A binder for this site has to satisfy polar and greasy groups that lie side by side. The target, a PAS fold-4 domain-containing protein from Domibacillus, presents a sheet on which leucines and isoleucines are mixed with asparagine, serine and threonine, bordered by helices bearing tyrosines and charged residues. Covering hydrocarbon is generally favorable, but burying a polar group is costly unless it finds a partner to replace water.

Target sequence: MDYTYKENNQNINNNTIDYKNLIAGPNRFVFKFVKKDNDFIHTFIEGEFLEKLGLSPSHIIGKSLHEFLPENQANQKHKFYELAWNGVPVNYEGYINGFHYLASLTPVVINSKIIEVNSIAIDITEYRKNSMKIQ

The starting design was a minibinder of 85 residues: MSKEKKEKAREIAKELNEILEILKKEGALDLPKIPPDASLEELQNVFAAYFVVAVQMKQHGINPKKAKKLLKKAEKIAKKLKEAE

Computed backbone of the complex, before any changes:
Amino acid sequence: MDYTYKENNQNINNNTIDYKNLIAGPNRFVFKFVKKDNDFIHTFIEGEFLEKLGLSPSHIIGKSLHEFLPENQANQKHKFYELAWNGVPVNYEGYINGFHYLASLTPVVINSKIIEVNSIAIDITEYRKNSMKIQ
Amino acid sequence: MSKEKKEKAREIAKELNEILEILKKEGALDLPKIPPDASLEELQNVFAAYFVVAVQMKQHGINPKKAKKLLKKAEKIAKKLKEAE
């Protein structure tokens, strides 16, 4: 797992996090989405953590949140997707199929337009279970 | 895990908890404290969460001096995590 931050990105206009170097570990997945009509469509997803959730890219690519999540979960996540699509970087804790994850949503802005949201989900399940034992 | 590795893990957990408190005060991330007996895998996952948030802060100009400082701390913690493997 490569934790080293590379400082040498000298492109002043680079508003994109390079998730490839960050997701080398087994407890993560990267995903992307765009807004289409009044909903968000996932355009990319990859990472070993997805398998732990019982999901595959075919369950998610081309799909909205409501197409693969229960309504309450989809509605909650949709609010965060909307914030990111409006230019606000968002970090939130999610829960799917017995797993806790930290989701980080980062808008990609080119020429003052948001063209997609780049995202990563990190498995924090064991951390959350163990931290509940601290009073 | 050896006695030396357990002590290194405790040191890393303490440093990560200090960073968690900073991030909580900045409104950037609110995660509970790491227990002192946290496994190396737990520490790696919490570290990944910090790193992603700190990079996001820097990239979007959110508290950029603080973000740079957090990334410097992240480099030191990453080295300690690698040594504890």
């Amino acid at each position: 797992m490569d934790y080293t931050y590379k400082e040498n990105n000298q492109n002043i206009n680079n508003n994109t996090i390079d998730y490839k170097n960050l997701i080398a570990g087994p407890n993560r997945f990267v995903f992307k989405f765009v807004k289409k009509d009044n909903d968000f469509i996932h355009t990319f997803i990859e990472g070993e953590f997805l398998e732990k959730l019982g999901l595959s890219p075919s369950h998610i690519i081309g799909k909205s949140l409501h197409e693969f999540l229960p309504e309450n979960q989809a509605n909650q996540k949709h609010k965060f997707y909307e914030l990111a699509w409006n230019g606000v970087p968002v970090n939130y804790e999610g829960y799917i199929n017995g797993f806790h994850y930290l989701a980080s949503l980062t808008p990609v802005v080119i020429n003052s337009k948001i063209i997609e949201v780049n995202s990563i989900a990190i498995d924090i399940t064991e951390y959350r279970k163990n931290s509940m034992k601290i009073q | 895990m050896s006695k030396e590795k357990k002590e290194k893990a405790r040191e890393i957990a303490k440093e990560l908890n200090e960073i968690l408190e900073i991030l909580k005060k900045e409104g950037a991330l609110d995660l509970p404290k790491i227990p002192p007996d946290a496994s190396l895998e737990e520490l790696q996952n919490v570290f990944a969460a910090y790193f992603v948030v700190a990079v996001q802060m820097k990239q979007h100009g959110i508290n950029p001096k603080k973000a740079k400082k957090l990334l410097k701390k992240a480099e030191k913690i990453a080295k300690k995590l690698k040594e504890a493997e």

All structures and effects on binding described here were computed, not measured. Each mutant was made from the best design so far, called the parent, and compared with it. Swaps always refer to the binder.

## Mutant 1: E42->H

E42, in the binder's second helix, lay against target E126 and hydrogen-bonded to target N130. On this prediction, E42->H would make binding weaker. The histidine only grazed target E126 and Y127, and the binder shifted. Losing the hydrogen bond probably loosened this end of the helix.

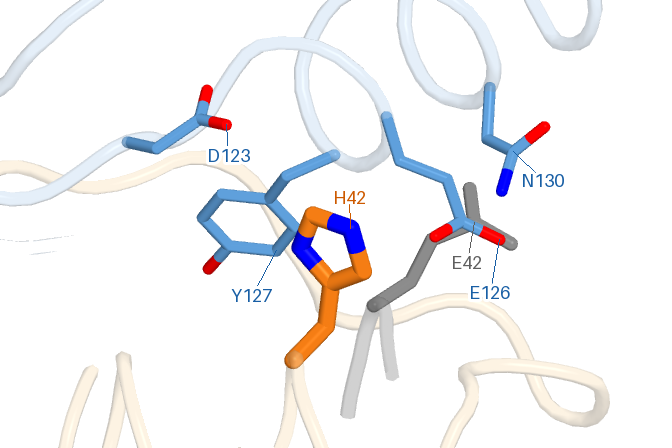
E42->H near target D123, E126, Y127 and N130, with the old side chain gray, the new one orange and target residues blue. Each close-up shows one of several predicted models, with close polar atoms joined by dashes; the description keeps to bonds found in a majority of the models.

## Mutant 2: P32->K/F51->Q/V52->I

Loop residue P32 touched target Y127, R128 and S131; in the second helix, F51 met target Y5 and L22, and V52 met target I120. With these swaps included, the binder was predicted to underperform the parent. I52 reached more hydrophobic surface, but Q51 had no steady partner, and K32 kept only a backbone hydrogen bond to target Y127 and contact with target S131. Lost packing may explain this, though no swap could be singled out.

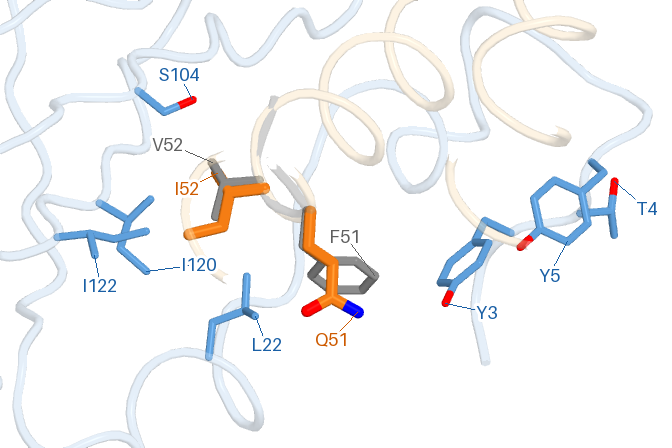
V52->I and F51->Q with target Y5, L22, I120 and I122.

## Mutant 3: N45->W

N45, in the second helix, rested on target N27 and hydrogen-bonded to the backbone of target D123. When N45->W was assessed, the modelled binder fell short of the parent. Tryptophan still touched target N27 but lost the backbone bond, and binder E41 lost its bond to target N27. Bulk seemed a poor substitute for an amide here.

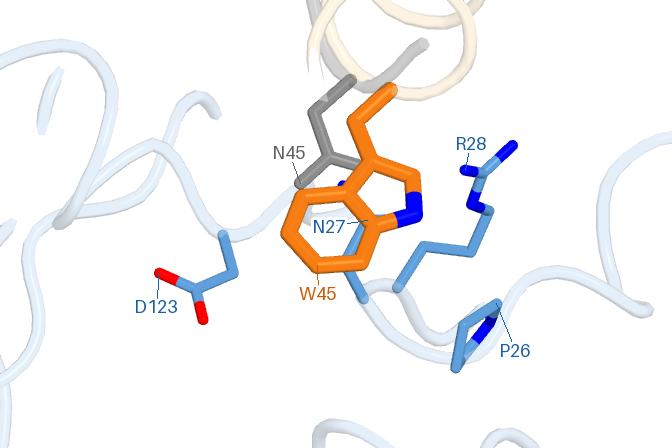
N45->W beside target P26, N27, R28 and D123.

## Mutant 4: V52->Y

V52 sat against I120 in the target's sheet. The prediction was that V52->Y would weaken binding. Tyrosine met the same residue, but the binder moved and its Q56 lost a hydrogen bond to target N91. The ring was probably too large to fit without disturbing its neighbors.

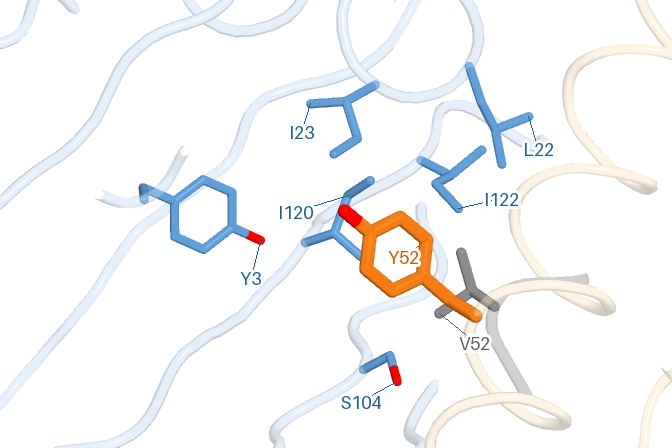
V52->Y among target L22, I23, S104, I120 and I122.

## Mutant 5: L29->M

L29, in the loop before the second helix, leaned on target L102. With L29->M in place, the binder was expected to track the parent closely. Methionine kept that contact despite a shift in pose, suggesting that either hydrophobic chain could serve. The swap was not kept.

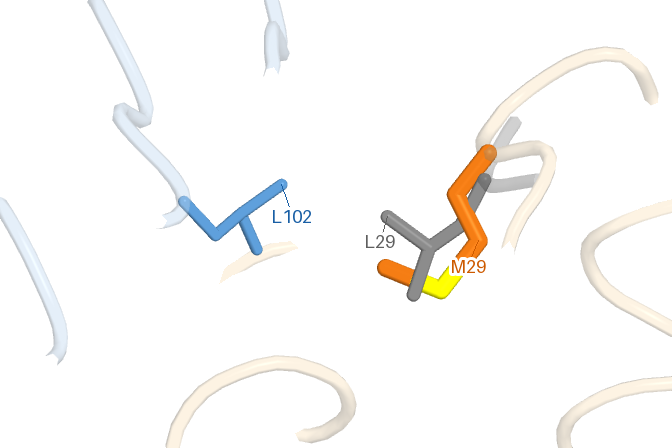
L29->M next to target L102.

## Mutant 6: K58->E

K58, late in the second helix, formed a salt bridge with target E7. Assessed computationally, the K58->E mutant performed like the parent, which stayed in place. Glutamate found no lasting partner. The bridge was probably worth little, as is common when water competes for charges at an interface's edge.

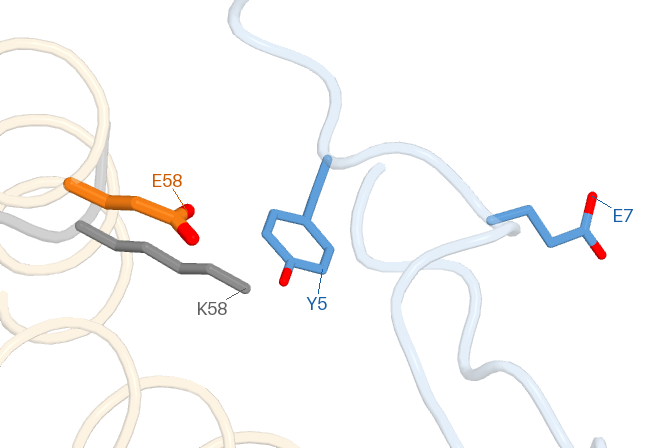
K58->E with target Y5 and E7.

## Mutant 7: E42->K

Binder E42 bonded to target N130 while lying beside another acid, target E126. On this prediction, E42->K would reduce affinity. Lysine did form a salt bridge with target E126, but the bond to target N130 vanished, as did binder A28's backbone bond to target N91. As with histidine, the replacement apparently could not repay what was lost.

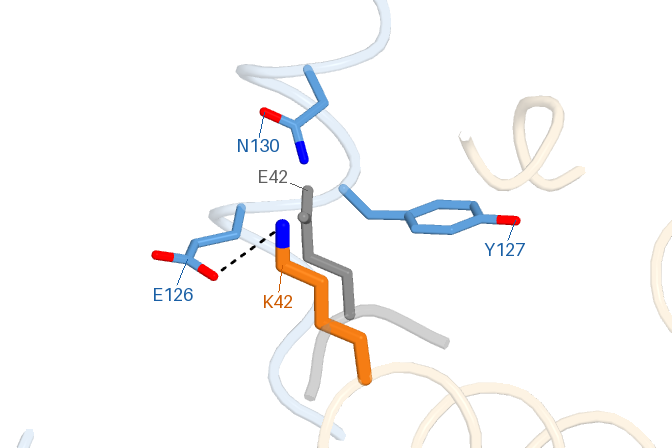
E42->K near target E126, Y127 and N130.

## Mutant 8: Q56->M

Q56, in the second helix, touched target P89 and hydrogen-bonded to target N91, S104, T106 and the backbone of L105. Carrying Q56->M, the binder was predicted to fall far below the parent. It could not be placed reliably on the target, so its contacts were unknown. Methionine resembles glutamine in size but lacks the amide, which suggests that the hydrogen bonds anchored the complex.

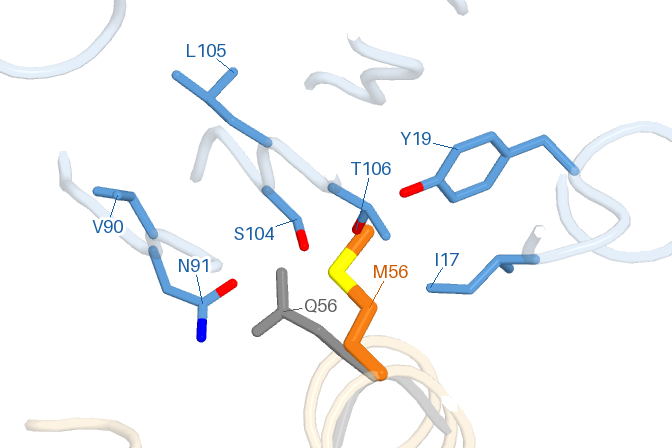
Q56->M, laid onto the parent's pose, with target N91, S104, L105 and T106.

## Mutant 9: I34->L

Loop residue I34 lay against target Y127. On assessment, I34->L left predicted binding about the same, and it was not adopted. Leucine met the same ring, so the exact branching of the side chain seemed unimportant.

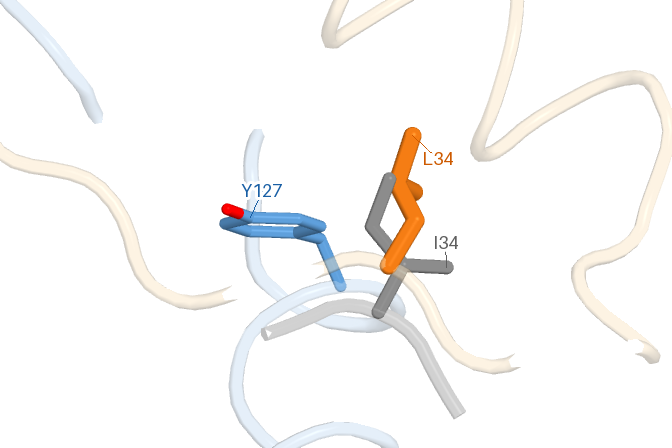
I34->L beside target Y127.

## Mutant 10: F51->L

Binder F51 contacted target Y5 and L22. By this prediction, F51->L would make binding stronger, and the mutant became the parent. Leucine stayed on target L22, while contacts with target Y3, Y5 and I17 fell away here and elsewhere. A smaller hydrophobic group may have seated more easily, but the contacts alone did not explain the gain.

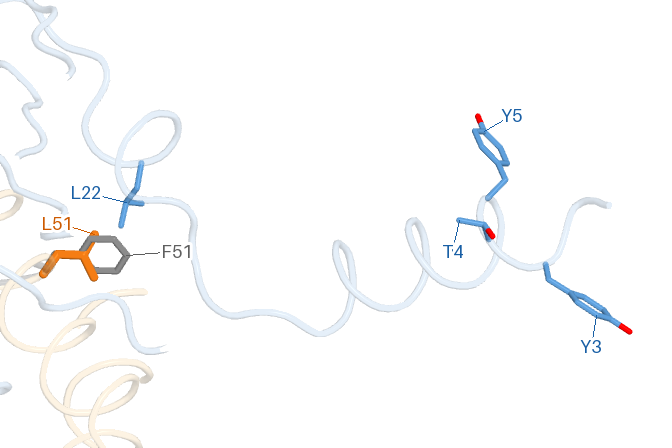
F51->L with target Y3, T4, Y5 and L22.

## Mutant 11: L31->R

Loop residue L31 rested against target Y127. As long as L31->R was included, the binder was expected to trail the parent by a wide margin. Arginine kept that contact and formed a salt bridge with target E93, but binder L29 came off target L102 and binder P32 off target R128. A charge in this partly hydrophobic patch probably cost more than the bridge returned.

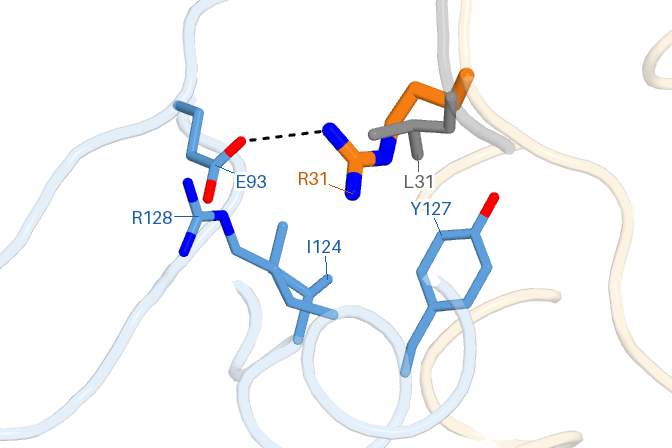
L31->R among target E93, I124, Y127 and R128.

## Mutant 12: E42->V/V52->I/Q56->Y

In the parent, E42 bonded to target N130, V52 touched target I23 and I120, and Q56 held its polar network on the sheet. Assessed together, these swaps left predicted binding far weaker. No dependable arrangement of the complex emerged. Loss of the glutamine was the leading suspect, given Q56->M, but the other swaps may have contributed.

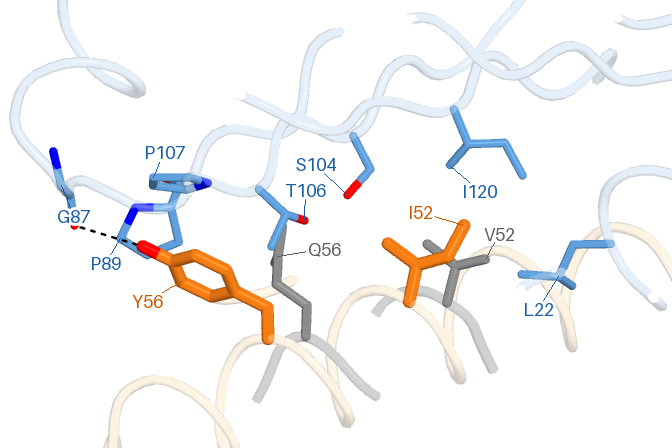
Q56->Y and V52->I with target L22, P89, S104, T106 and I120.

## Mutant 13: L29->I

Binder L29 still contacted target L102. On this prediction, L29->I would make little difference to binding, so leucine stayed. Isoleucine lay against target N91 instead. Together with L29->M, this suggested a position tolerant of different hydrophobic shapes.

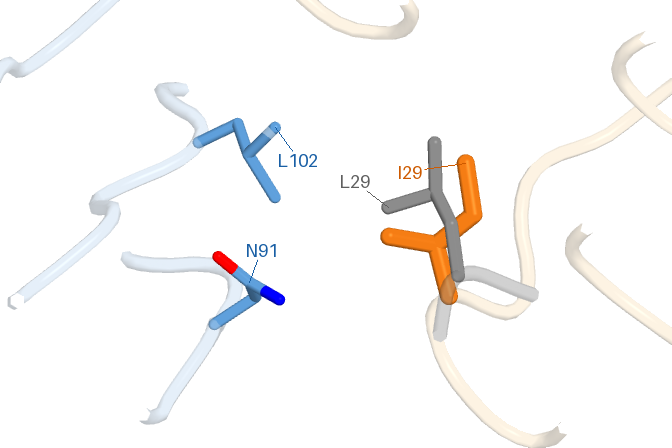
L29->I near target N91 and L102.

## Mutant 14: H60->T

H60, at the end of the second helix, touched target P89, T106 and P107. With H60->T included, the binder was predicted to outbind the parent, and the swap was carried forward with F51->L. Threonine touched only target P89, while binder Q56 gained packing against target T106. Removing the ring may have let the glutamine settle closer to the sheet.

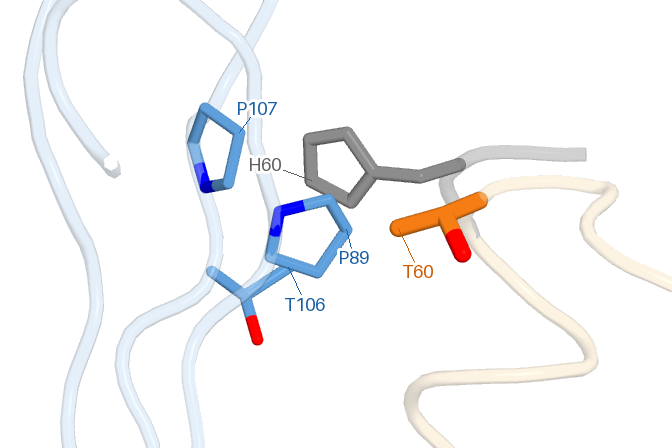
H60->T beside target P89, T106 and P107.

## Mutant 15: A28->V

Loop residue A28 hydrogen-bonded through its backbone to target N91. When A28->V was assessed, computed binding roughly matched the parent's, and alanine was retained. Valine made the same bond, which plausibly explains the tie, since a backbone contact needs no particular side chain.

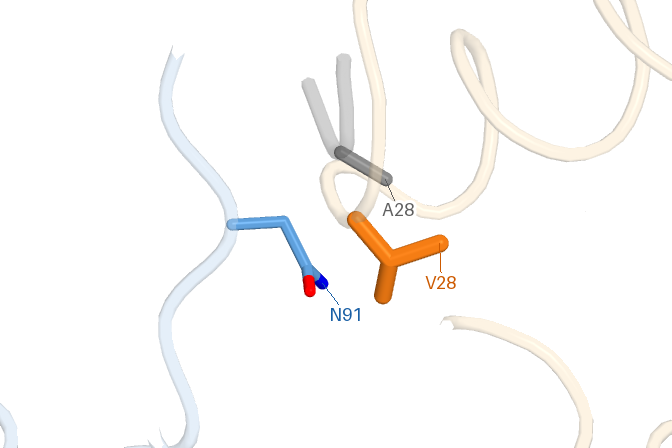
A28->V next to target N91.

## Mutant 16: L51->A/K58->L/I62->V

In this parent, L51 met target Y5 and L22, K58 brushed target I12, and loop residue I62 lay on target P89. The prediction was that these swaps would weaken binding. The binder shifted, with its A51 keeping target L22, L58 lacking a steady partner and V62 scarcely reaching target P89. Shortening two hydrophobic side chains may have thinned the packing, though their effects were not separated.

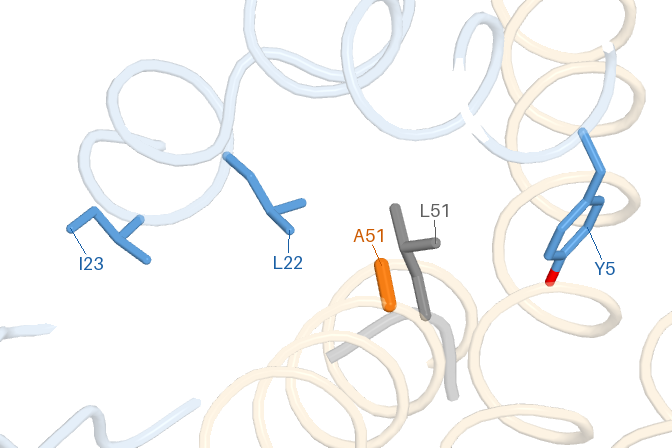
L51->A with target Y5, L22 and I23.

## Mutant 17: P35->L/F47->S/Q56->E

Loop residue P35 grazed target N130, F47 in the second helix touched target Y3, and binder Q56 bonded across the sheet. With all three swaps, the binder was expected to bind far more weakly than the parent. In a shifted pose, its L35 met target N130 and I134, while S47 held nothing steadily. Binder E56 bonded to target N91 and S104 but no longer to T106 or the L105 backbone. Charged glutamate cannot donate hydrogen bonds, a likely cause, although this mutant did not isolate it.

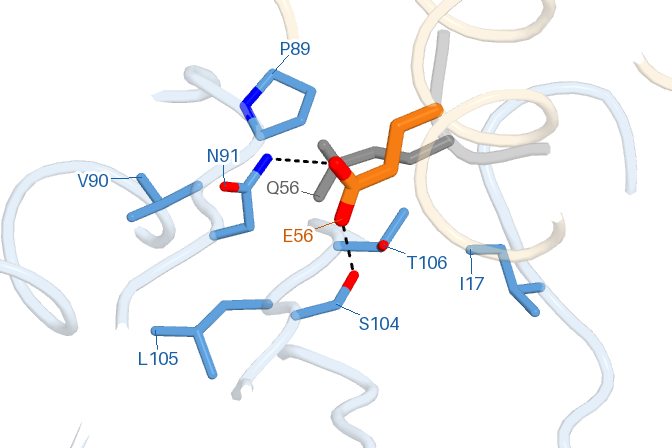
Q56->E among target P89, N91, S104, L105 and T106.

## Mutant 18: L31->W/N45->Q/V52->A

Binder L31 touched target Y127, binder N45 now bonded to target N27, and binder V52 met target I23, I120 and I122. Assessed as a set, the swaps improved predicted binding, and this mutant became the parent.

The pose shifted. W31 spread over target E93, L102, I124 and Y127 and hydrogen-bonded to that glutamate, as an indole can without bringing in a charge. The longer Q45 bonded to the backbone of target T125, E126 and Y127, at the start of a helix, where backbone groups often lack partners. A52 made only glancing contacts and perhaps left room for the move. Any of these could have contributed, and none was tested alone.

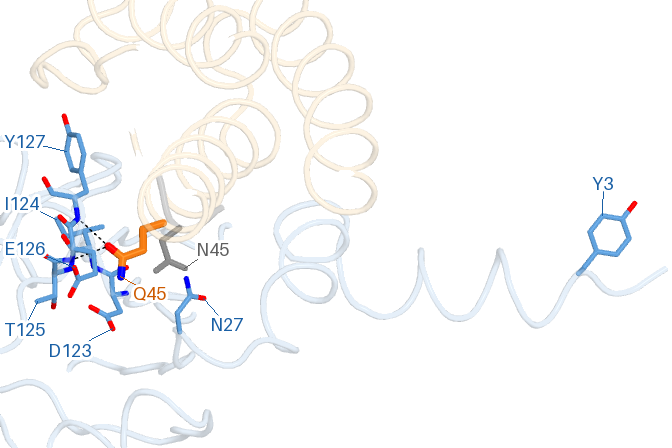
N45->Q with target N27, D123, I124, T125, E126 and Y127.

## Mutant 19: V55->M

V55, in the second helix, now rested on target Y19. On this prediction, V55->M would leave binding much the same, and it was not kept. Methionine met the same tyrosine, and binder F47 and L51 gained contacts with target L22 and Y19, respectively. The extra packing apparently added little.

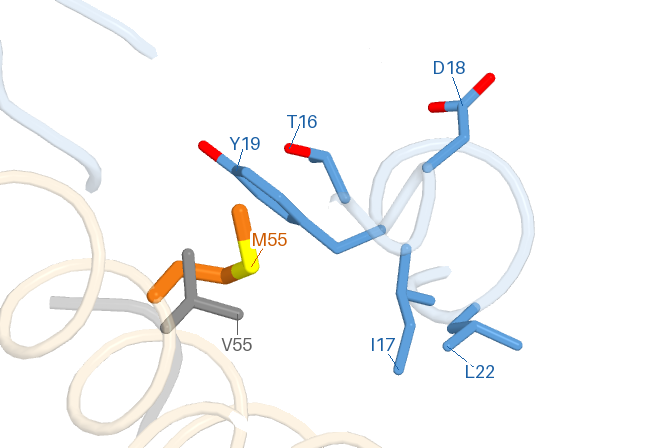
V55->M near target I17, Y19 and L22.

## What this target wants

The best design carried L31->W/N45->Q/F51->L/V52->A/H60->T. It was predicted to bind far better than the starting design, with a confidently modelled interface.

Final sequence: MSKEKKEKAREIAKELNEILEILKKEGALDWPKIPPDASLEELQQVFAAYLAVAVQMKQTGINPKKAKKLLKKAEKIAKKLKEAE

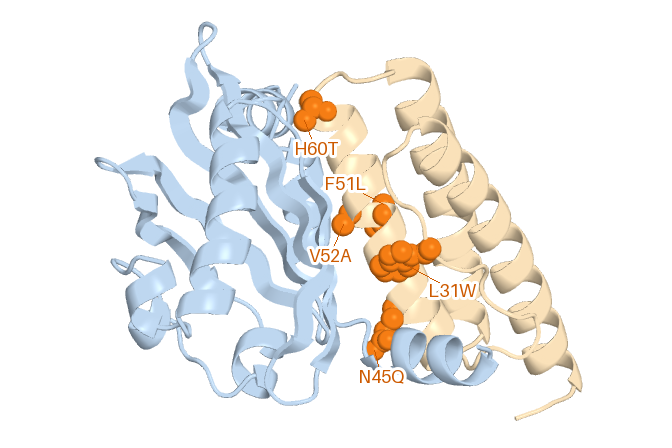
The final complex, with the target pale blue, the binder pale orange and side chains that differ from the start as orange spheres.

The predictions favored glutamine at binder position 56, where an amide could both donate and accept hydrogen bonds. In the final model it engaged target N91, S104 and the backbone of V90 and L105, and every mutant that replaced it fared far worse. They also favored glutamate at binder position 42, bonded to target N130 despite the nearby acid. Tryptophan at 31, covering the patch around target Y127, and glutamine at 45, reaching the target's helix backbone, were favored as a set with alanine at 52.

Elsewhere, the predictions preferred moderate size: leucine at binder position 51 against target L22, and threonine at 60 against target P89. Binder positions 28, 29, 34 and 55 tolerated the hydrophobic alternatives tried, and 58 tolerated charge reversal.

The choices to avoid, on these predictions, were arginine at binder position 31, histidine or lysine at 42, and large aromatic rings at 45 or 52. A new salt bridge or a bigger side chain did not ensure better modelled binding. The favored designs kept the sheet's polar groups paired and covered the neighboring hydrophobic patches with uncharged side chains that fit.